# Nanobody design review: a DUF1902 domain-containing protein

A tyrosine on one of the target's helices was the most distinctive residue of this site, within reach of two binding loops of the starting design. The target was a DUF1902 domain-containing protein from a Chloroflexota bacterium, and the binder was a 124-residue nanobody. All structures and binding outcomes here were computed, not measured.

Target sequence: MIEVTATPEASGWTCHVNVEDAGRTVSEHIVRATTQDLESLSPGARVEDLVRRSFEFLLERESPQSILRTFTLADISLYFPEYASVIGRK

Starting nanobody: QVQLQESGGGLVQAGESLRLSCAASGGTSSIRAMGWFRQAPGKEREFVASIYWKNGNTYAMDFVKGRFTISRDNSKNTLYLQMNSLKPEDTAVYYCAASTYLLVGPDEEGYAYWGQGTQVTVSS

Structure prediction before any mutation:
Amino acid sequence: MIEVTATPEASGWTCHVNVEDAGRTVSEHIVRATTQDLESLSPGARVEDLVRRSFEFLLERESPQSILRTFTLADISLYFPEYASVIGRK
Amino acid sequence: QVQLQESGGGLVQAGESLRLSCAASGGTSSIRAMGWFRQAPGKEREFVASIYWKNGNTYAMDFVKGRFTISRDNSKNTLYLQMNSLKPEDTAVYYCAASTYLLVGPDEEGYAYWGQGTQVTVSS
Repeated sequence: MIEVTATPEASGWTCHVNVEDAGRTVSEHIVRATTQDLESLSPGARVEDLVRRSFEFLLERESPQSILRTFTLADISLYFPEYASVIGRK
Repeated sequence: QVQLQESGGGLVQAGESLRLSCAASGGTSSIRAMGWFRQAPGKEREFVASIYWKNGNTYAMDFVKGRFTISRDNSKNTLYLQMNSLKPEDTAVYYCAASTYLLVGPDEEGYAYWGQGTQVTVSS
């Protein structure tokens, strides 16, 4: 289960992500998302939904322990060029 | 722990090519990303390129676009940087770096392991 709590900032959000399995916290992350990230990746969606779906994308490919604790959504595209197209289908 | 050793630097003329190598040893199964940084005299160290070790996806800065190619050989735990069409402004100490995490950005803080560096000098 992936829980996302977004805190608004001047040009985006700081999102706290809690990854849980069977009621236990497996990992925690801080993800920064800009207004531009949201508009380009998932127009009209809530930022919490975008970040949750982004973590689903990452966890299909890597373990939660291998994901950096603090990063930006834009960093995902640097290393997974298919990310924007995959996220846009949903 | 992970240990990194660079090689392949040297003196070349502008327009020539070099290939840098970085041999990784120690706990290499924990490596998720590797990359190259460079530091010119009197400047801050800057990111050049990186590769995700598991899938081979790469990222490079625009200033080297089309000239440098990052690659890897998993069987030898070795990272490469092929540098073509070298310019005097490419003169720097080149460092190999490794991280146990995905999503490290161009900031060096995400890289826990570093080589000693290899000098590349490009004369005009």

Numbering ran sequentially along each chain, with no antibody scheme. Initially, the binder's CDR2 and CDR3 loops met that tyrosine, Y79, while CDR1 and CDR2 formed salt bridges with target E62. CDR3 also lay against a hydrophobic patch formed by target L58, F71 and I76. Each variant was made from, and compared with, the best design so far, called the baseline.

## CDR3 along the target's I67–L68 loop

The predicted effect of L102I+G110H on binding was strongly positive. Binder I102 kept the leucine's packing against target E62 and F80 and added I67, retaining the backbone hydrogen bond to S66 but not the one to L68. H110 reached target L68, where glycine had made no lasting contact, and binder L103 picked up target D75. Fuller coverage of the loop's hydrophobic side chains probably helped, though the mutations' shares could not be separated here. Both entered the baseline.

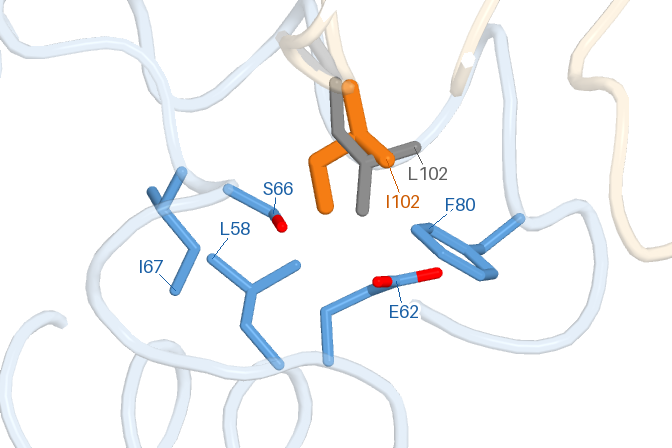
L102I, with the old side chain in gray, the new one in orange, and target L58, E62, S66, I67 and F80 in blue. Dashes in these pictures mark polar contacts in a single prediction; the text follows the consensus of the predictions, so the two can differ.

## The rim around target Y79

Computed affinity following A33T turned out higher. The CDR1 alanine had no stable contact, whereas threonine grazed target Y79, and binder Y59 also came to rest on that tyrosine. The slightly larger side chain may have closed a gap beside the ring. T33 was kept.

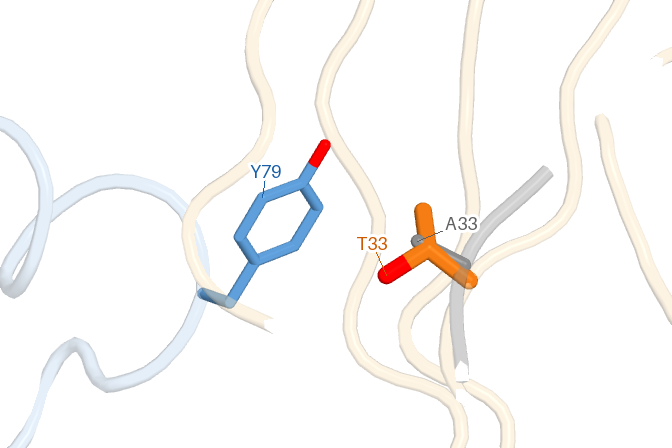
A33T beside target Y79.

Modelling T33P suggested essentially unchanged binding. Proline sat more fully against target Y79, and binder R32 and K54 gained contacts with target E62. However, binder Y52 lost its packing on E62, S50 lost its hydrogen bond to Y79, and N57 shifted its bond from the backbone of target Y79 to that of L78. These changes apparently cancelled out, and T33 stayed.

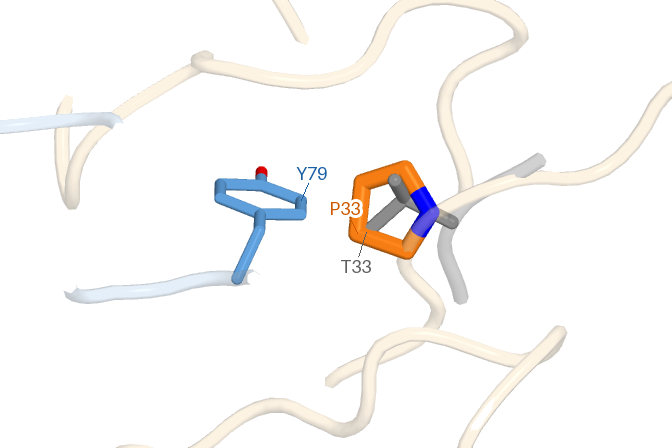
T33P beside target Y79.

Predicted affinity after N57S+V104L stood above that of the baseline. In CDR2, serine kept the hydrogen bond to the target's Y79 backbone while giving up P81. In CDR3, leucine made the same contacts with target L68 and Y79 as valine had. The benefit may have been indirect: binder T33 replaced S50 as a hydrogen-bond partner of Y79, and I102 replaced Y59 in packing against it. Both mutations were carried forward.

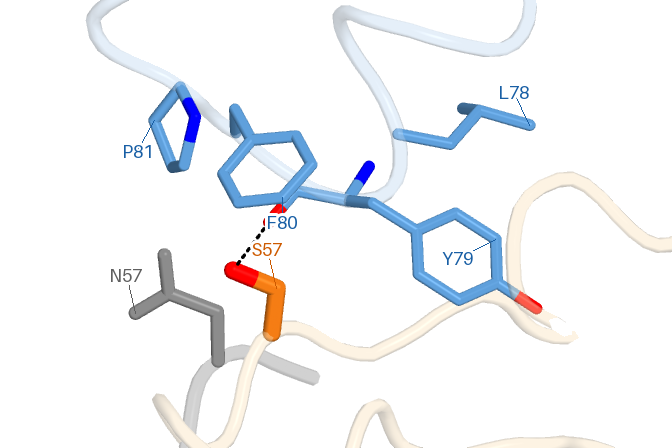
N57S with target L78, Y79, F80 and P81.

## CDR3 on the hydrophobic patch

The modelled effect of I102L+L103E on binding was strongly negative. Binder L103 had nestled among target L58, F71, D75, I76 and Y79, but glutamate only brushed L68 and Y79. Leucine at 102 also lost target I67 and the backbone bond to L68. Burying a carboxylate among nonpolar groups and beside an aspartate was probably costly. The pair was discarded.

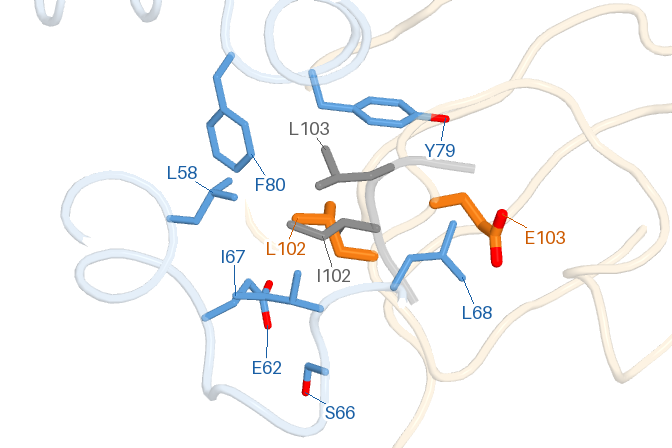
I102L+L103E with target L58, E62, S66, I67, L68, Y79 and F80.

Predicted affinity following L103R alone turned out far lower. The variant could not be placed reliably on the target, so its contacts were unknown. Together with the glutamate result, this suggested that the patch disfavored charge of either sign. L103 remained.

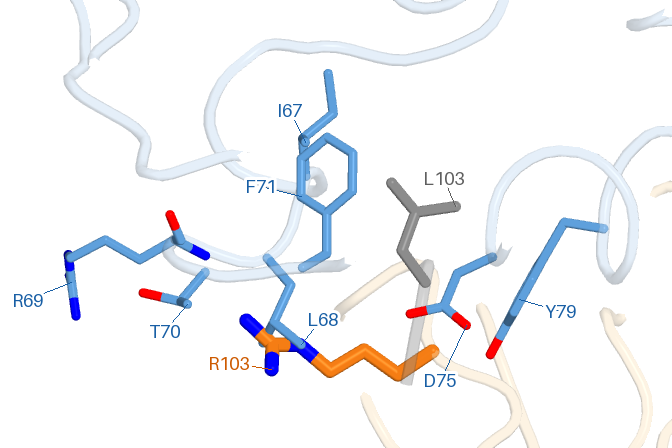
L103R laid onto the earlier design's pose, with target residues including L68, F71, D75 and Y79.

## CDR1 and CDR2 between target E62 and Y79

Modelling R32Q+S57A suggested poorer binding. Glutamine exchanged the salt bridge to target E62 for glancing contact with E62 and S66. Alanine still lay against target Y79 but had no hydroxyl to bond with its backbone. Either polar loss could have accounted for the decline, and neither mutation was kept.

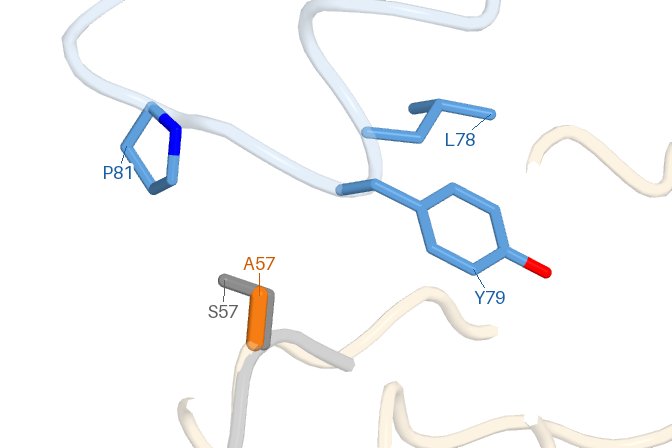
S57A with target L78, Y79 and P81.

Computed affinity after Y52S+N55G stood far below that of the baseline. Binder Y52 had hydrogen-bonded to target E62 while its ring rested against Y79 and F80, and serine preserved only the Y79 contact. Glycine removed the bond from binder N55 to the Y79 backbone. CDR2 seemed to need more than these small residues offered, and the baseline held.

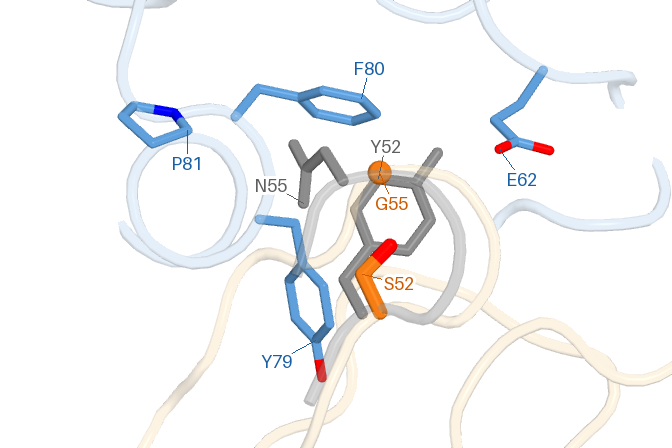
Y52S+N55G with target E62, Y79, F80 and P81.

## CDR2 and CDR3 on either side of target Y79

The predicted effect of T100R+L104V on binding was negative. Arginine, like threonine, only skimmed target S66, and valine kept the contacts with L68 and Y79. Yet the earlier rearrangement reversed: binder S50 and Y59 returned to Y79, while T33 and I102 lost their respective bond and packing there. This hinted that position 104 tuned its neighbors, although a cost from arginine could not be excluded. The variant was dropped.

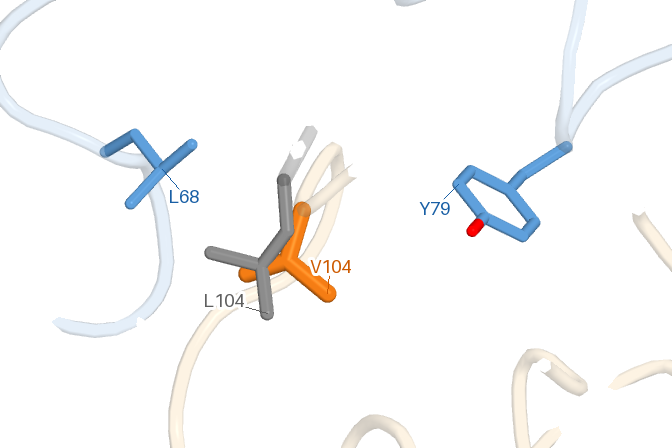
L104V with target L68 and Y79.

Modelled affinity following I102L+L104M turned out much lower. Leucine lost target I67 and the backbone bond to L68, methionine no longer leaned on L68, and binder T33 lost its bond to target Y79. A looser hold on the target loop was a plausible cause. Neither mutation was retained.

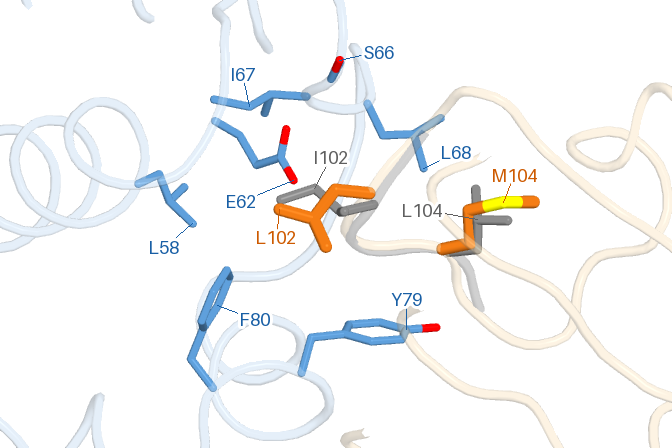
I102L+L104M with target L58, E62, S66, I67, L68, Y79 and F80.

Modelling Y52R+S57N suggested much poorer binding. Arginine formed a salt bridge with target E62 and still met Y79 and F80. Asparagine kept the backbone bond to Y79 but packed against target P81 instead, and binder T33 lost its Y79 bond. These modest differences did not explain so large a fall. Y52 and S57 stayed.

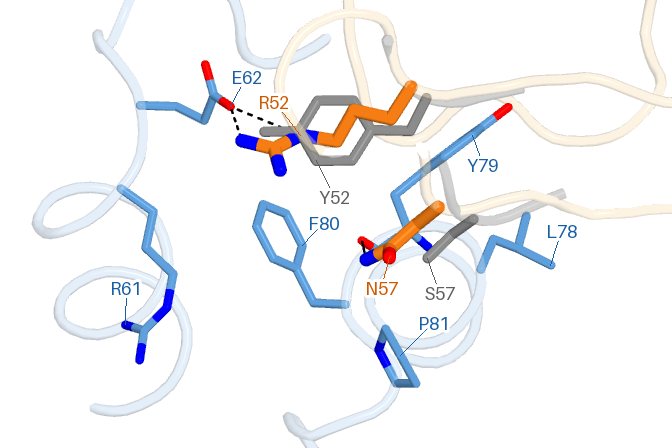
Y52R+S57N with target R61, E62, L78, Y79, F80 and P81.

Expected affinity after I102F+L104I stood far below that of the baseline. Phenylalanine added packing against target L58 and S66 but lost the backbone bond to L68, while isoleucine preserved the contacts at 104. Binder T33 lost its bond to target Y79, and binder Y59 left target L78. The bulky ring may have displaced the surrounding loops even as it touched more of the target. The pair was set aside.

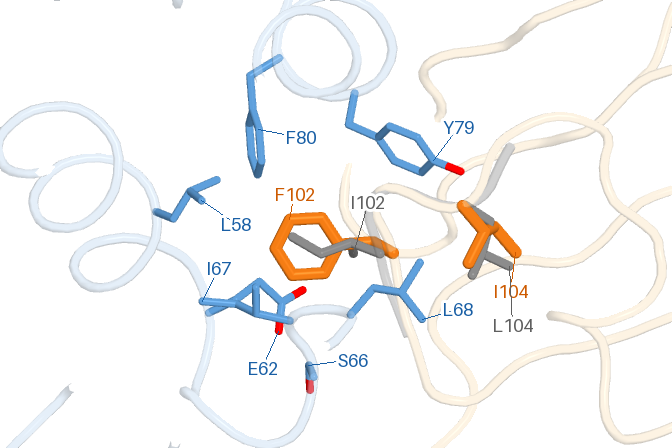
I102F+L104I with target L58, E62, S66, I67, L68, Y79 and F80.

The computed effect of I102L+H110Y on binding was strongly negative. Tyrosine rested on target L68 as histidine had, but leucine lost target I67, Y79 and the backbone bond to L68. Binder L103 also lost target L58, and T33 its bond to Y79. The lost contacts pointed toward position 102 without clearing H110Y. The baseline was unchanged.

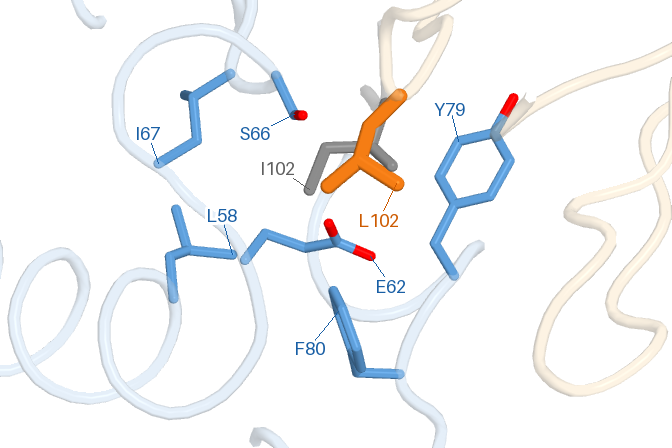
I102L with target L58, E62, S66, I67, Y79 and F80.

Predicted affinity following N55K+L103I turned out far lower. Lysine traded the hydrogen bond to the target's Y79 backbone for a salt bridge with E82. Isoleucine remained on the hydrophobic patch but met target F80 in place of Y79. Both positions thus let go of Y79, a loss the new contacts apparently could not repay. Both mutations were rejected.

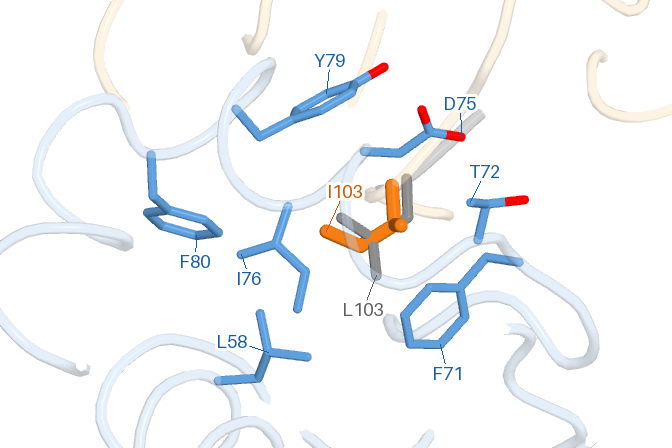
L103I with target L58, F71, T72, D75, I76, Y79 and F80.

## The contacts at target S66 and L78

Modelling Y59I+Y101L suggested better binding. In CDR2, isoleucine kept target L78 and added Y79. In CDR3, leucine kept target S66 but gave up L68. Smaller aliphatic side chains may have fitted these spots more easily than the rings, though neither was tested alone. Both joined the baseline.

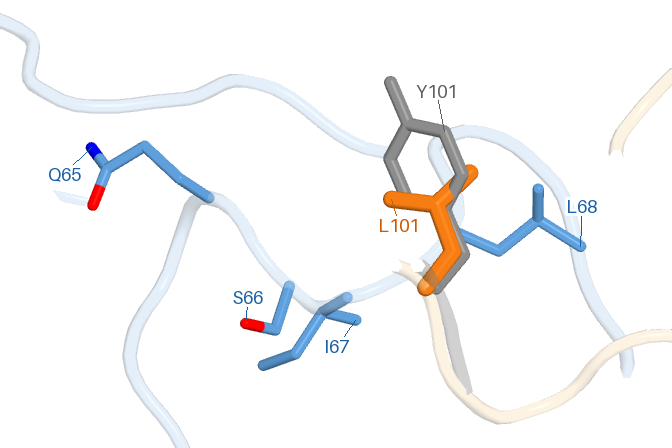
Y101L with target Q65, S66, I67 and L68.

Computed affinity after I102L alone stood below that of the new baseline. Leucine kept all of isoleucine's contacts and added packing against target S66, so the contacts did not explain the decline. Isoleucine's branching next to the backbone may have suited the loop's shape better. This variant isolated a preference for I102, which stayed.

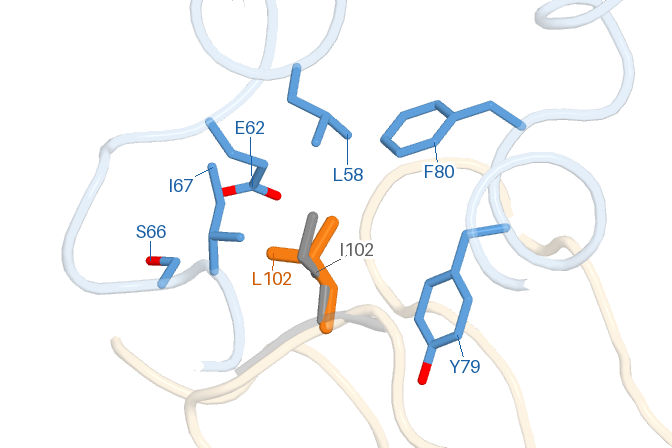
I102L among target L58, E62, S66, I67, Y79 and F80.

## The interface as a whole

The best design carried A33T+N57S+Y59I+Y101L+L102I+V104L+G110H. It was predicted to bind far better than the starting nanobody, and its interface was modelled with confidence.

Final nanobody: QVQLQESGGGLVQAGESLRLSCAASGGTSSIRTMGWFRQAPGKEREFVASIYWKNGSTIAMDFVKGRFTISRDNSKNTLYLQMNSLKPEDTAVYYCAASTLILLGPDEEHYAYWGQGTQVTVSS

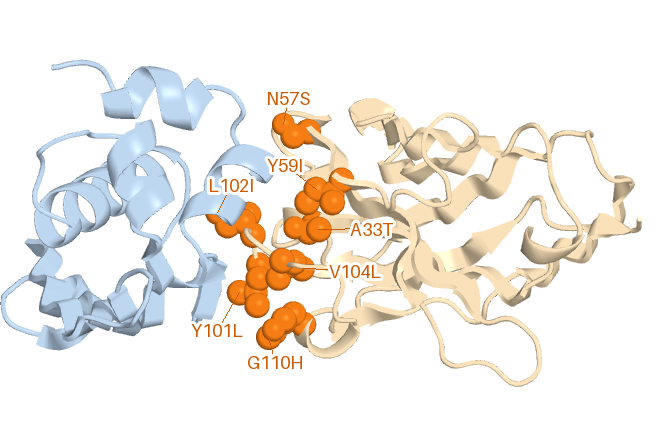
The whole final complex, with the target in pale blue, the binder in pale orange, and side chains that differ from the start as orange spheres.

The predictions favored an aliphatic CDR3 core. Binder I102 paired its backbone with target S66 and L68, L103 occupied the hydrophobic patch, and L104 and H110 covered target L68. Around target Y79, they favored hydrogen bonds from short polar side chains at binder T33, N55 and S57, together with the ring of Y52. Binder Y52 and the positively charged R32 engaged target E62, while aliphatic residues at binder 59 and 101 were favored as a pair.

The clearest things to avoid were charge at binder 103 and leucine at 102. Variants that put a ring at 102, replaced Y52 or L104, or removed the polar contacts of R32, N55 or S57 were also predicted to bind worse, although that evidence came only from paired mutations.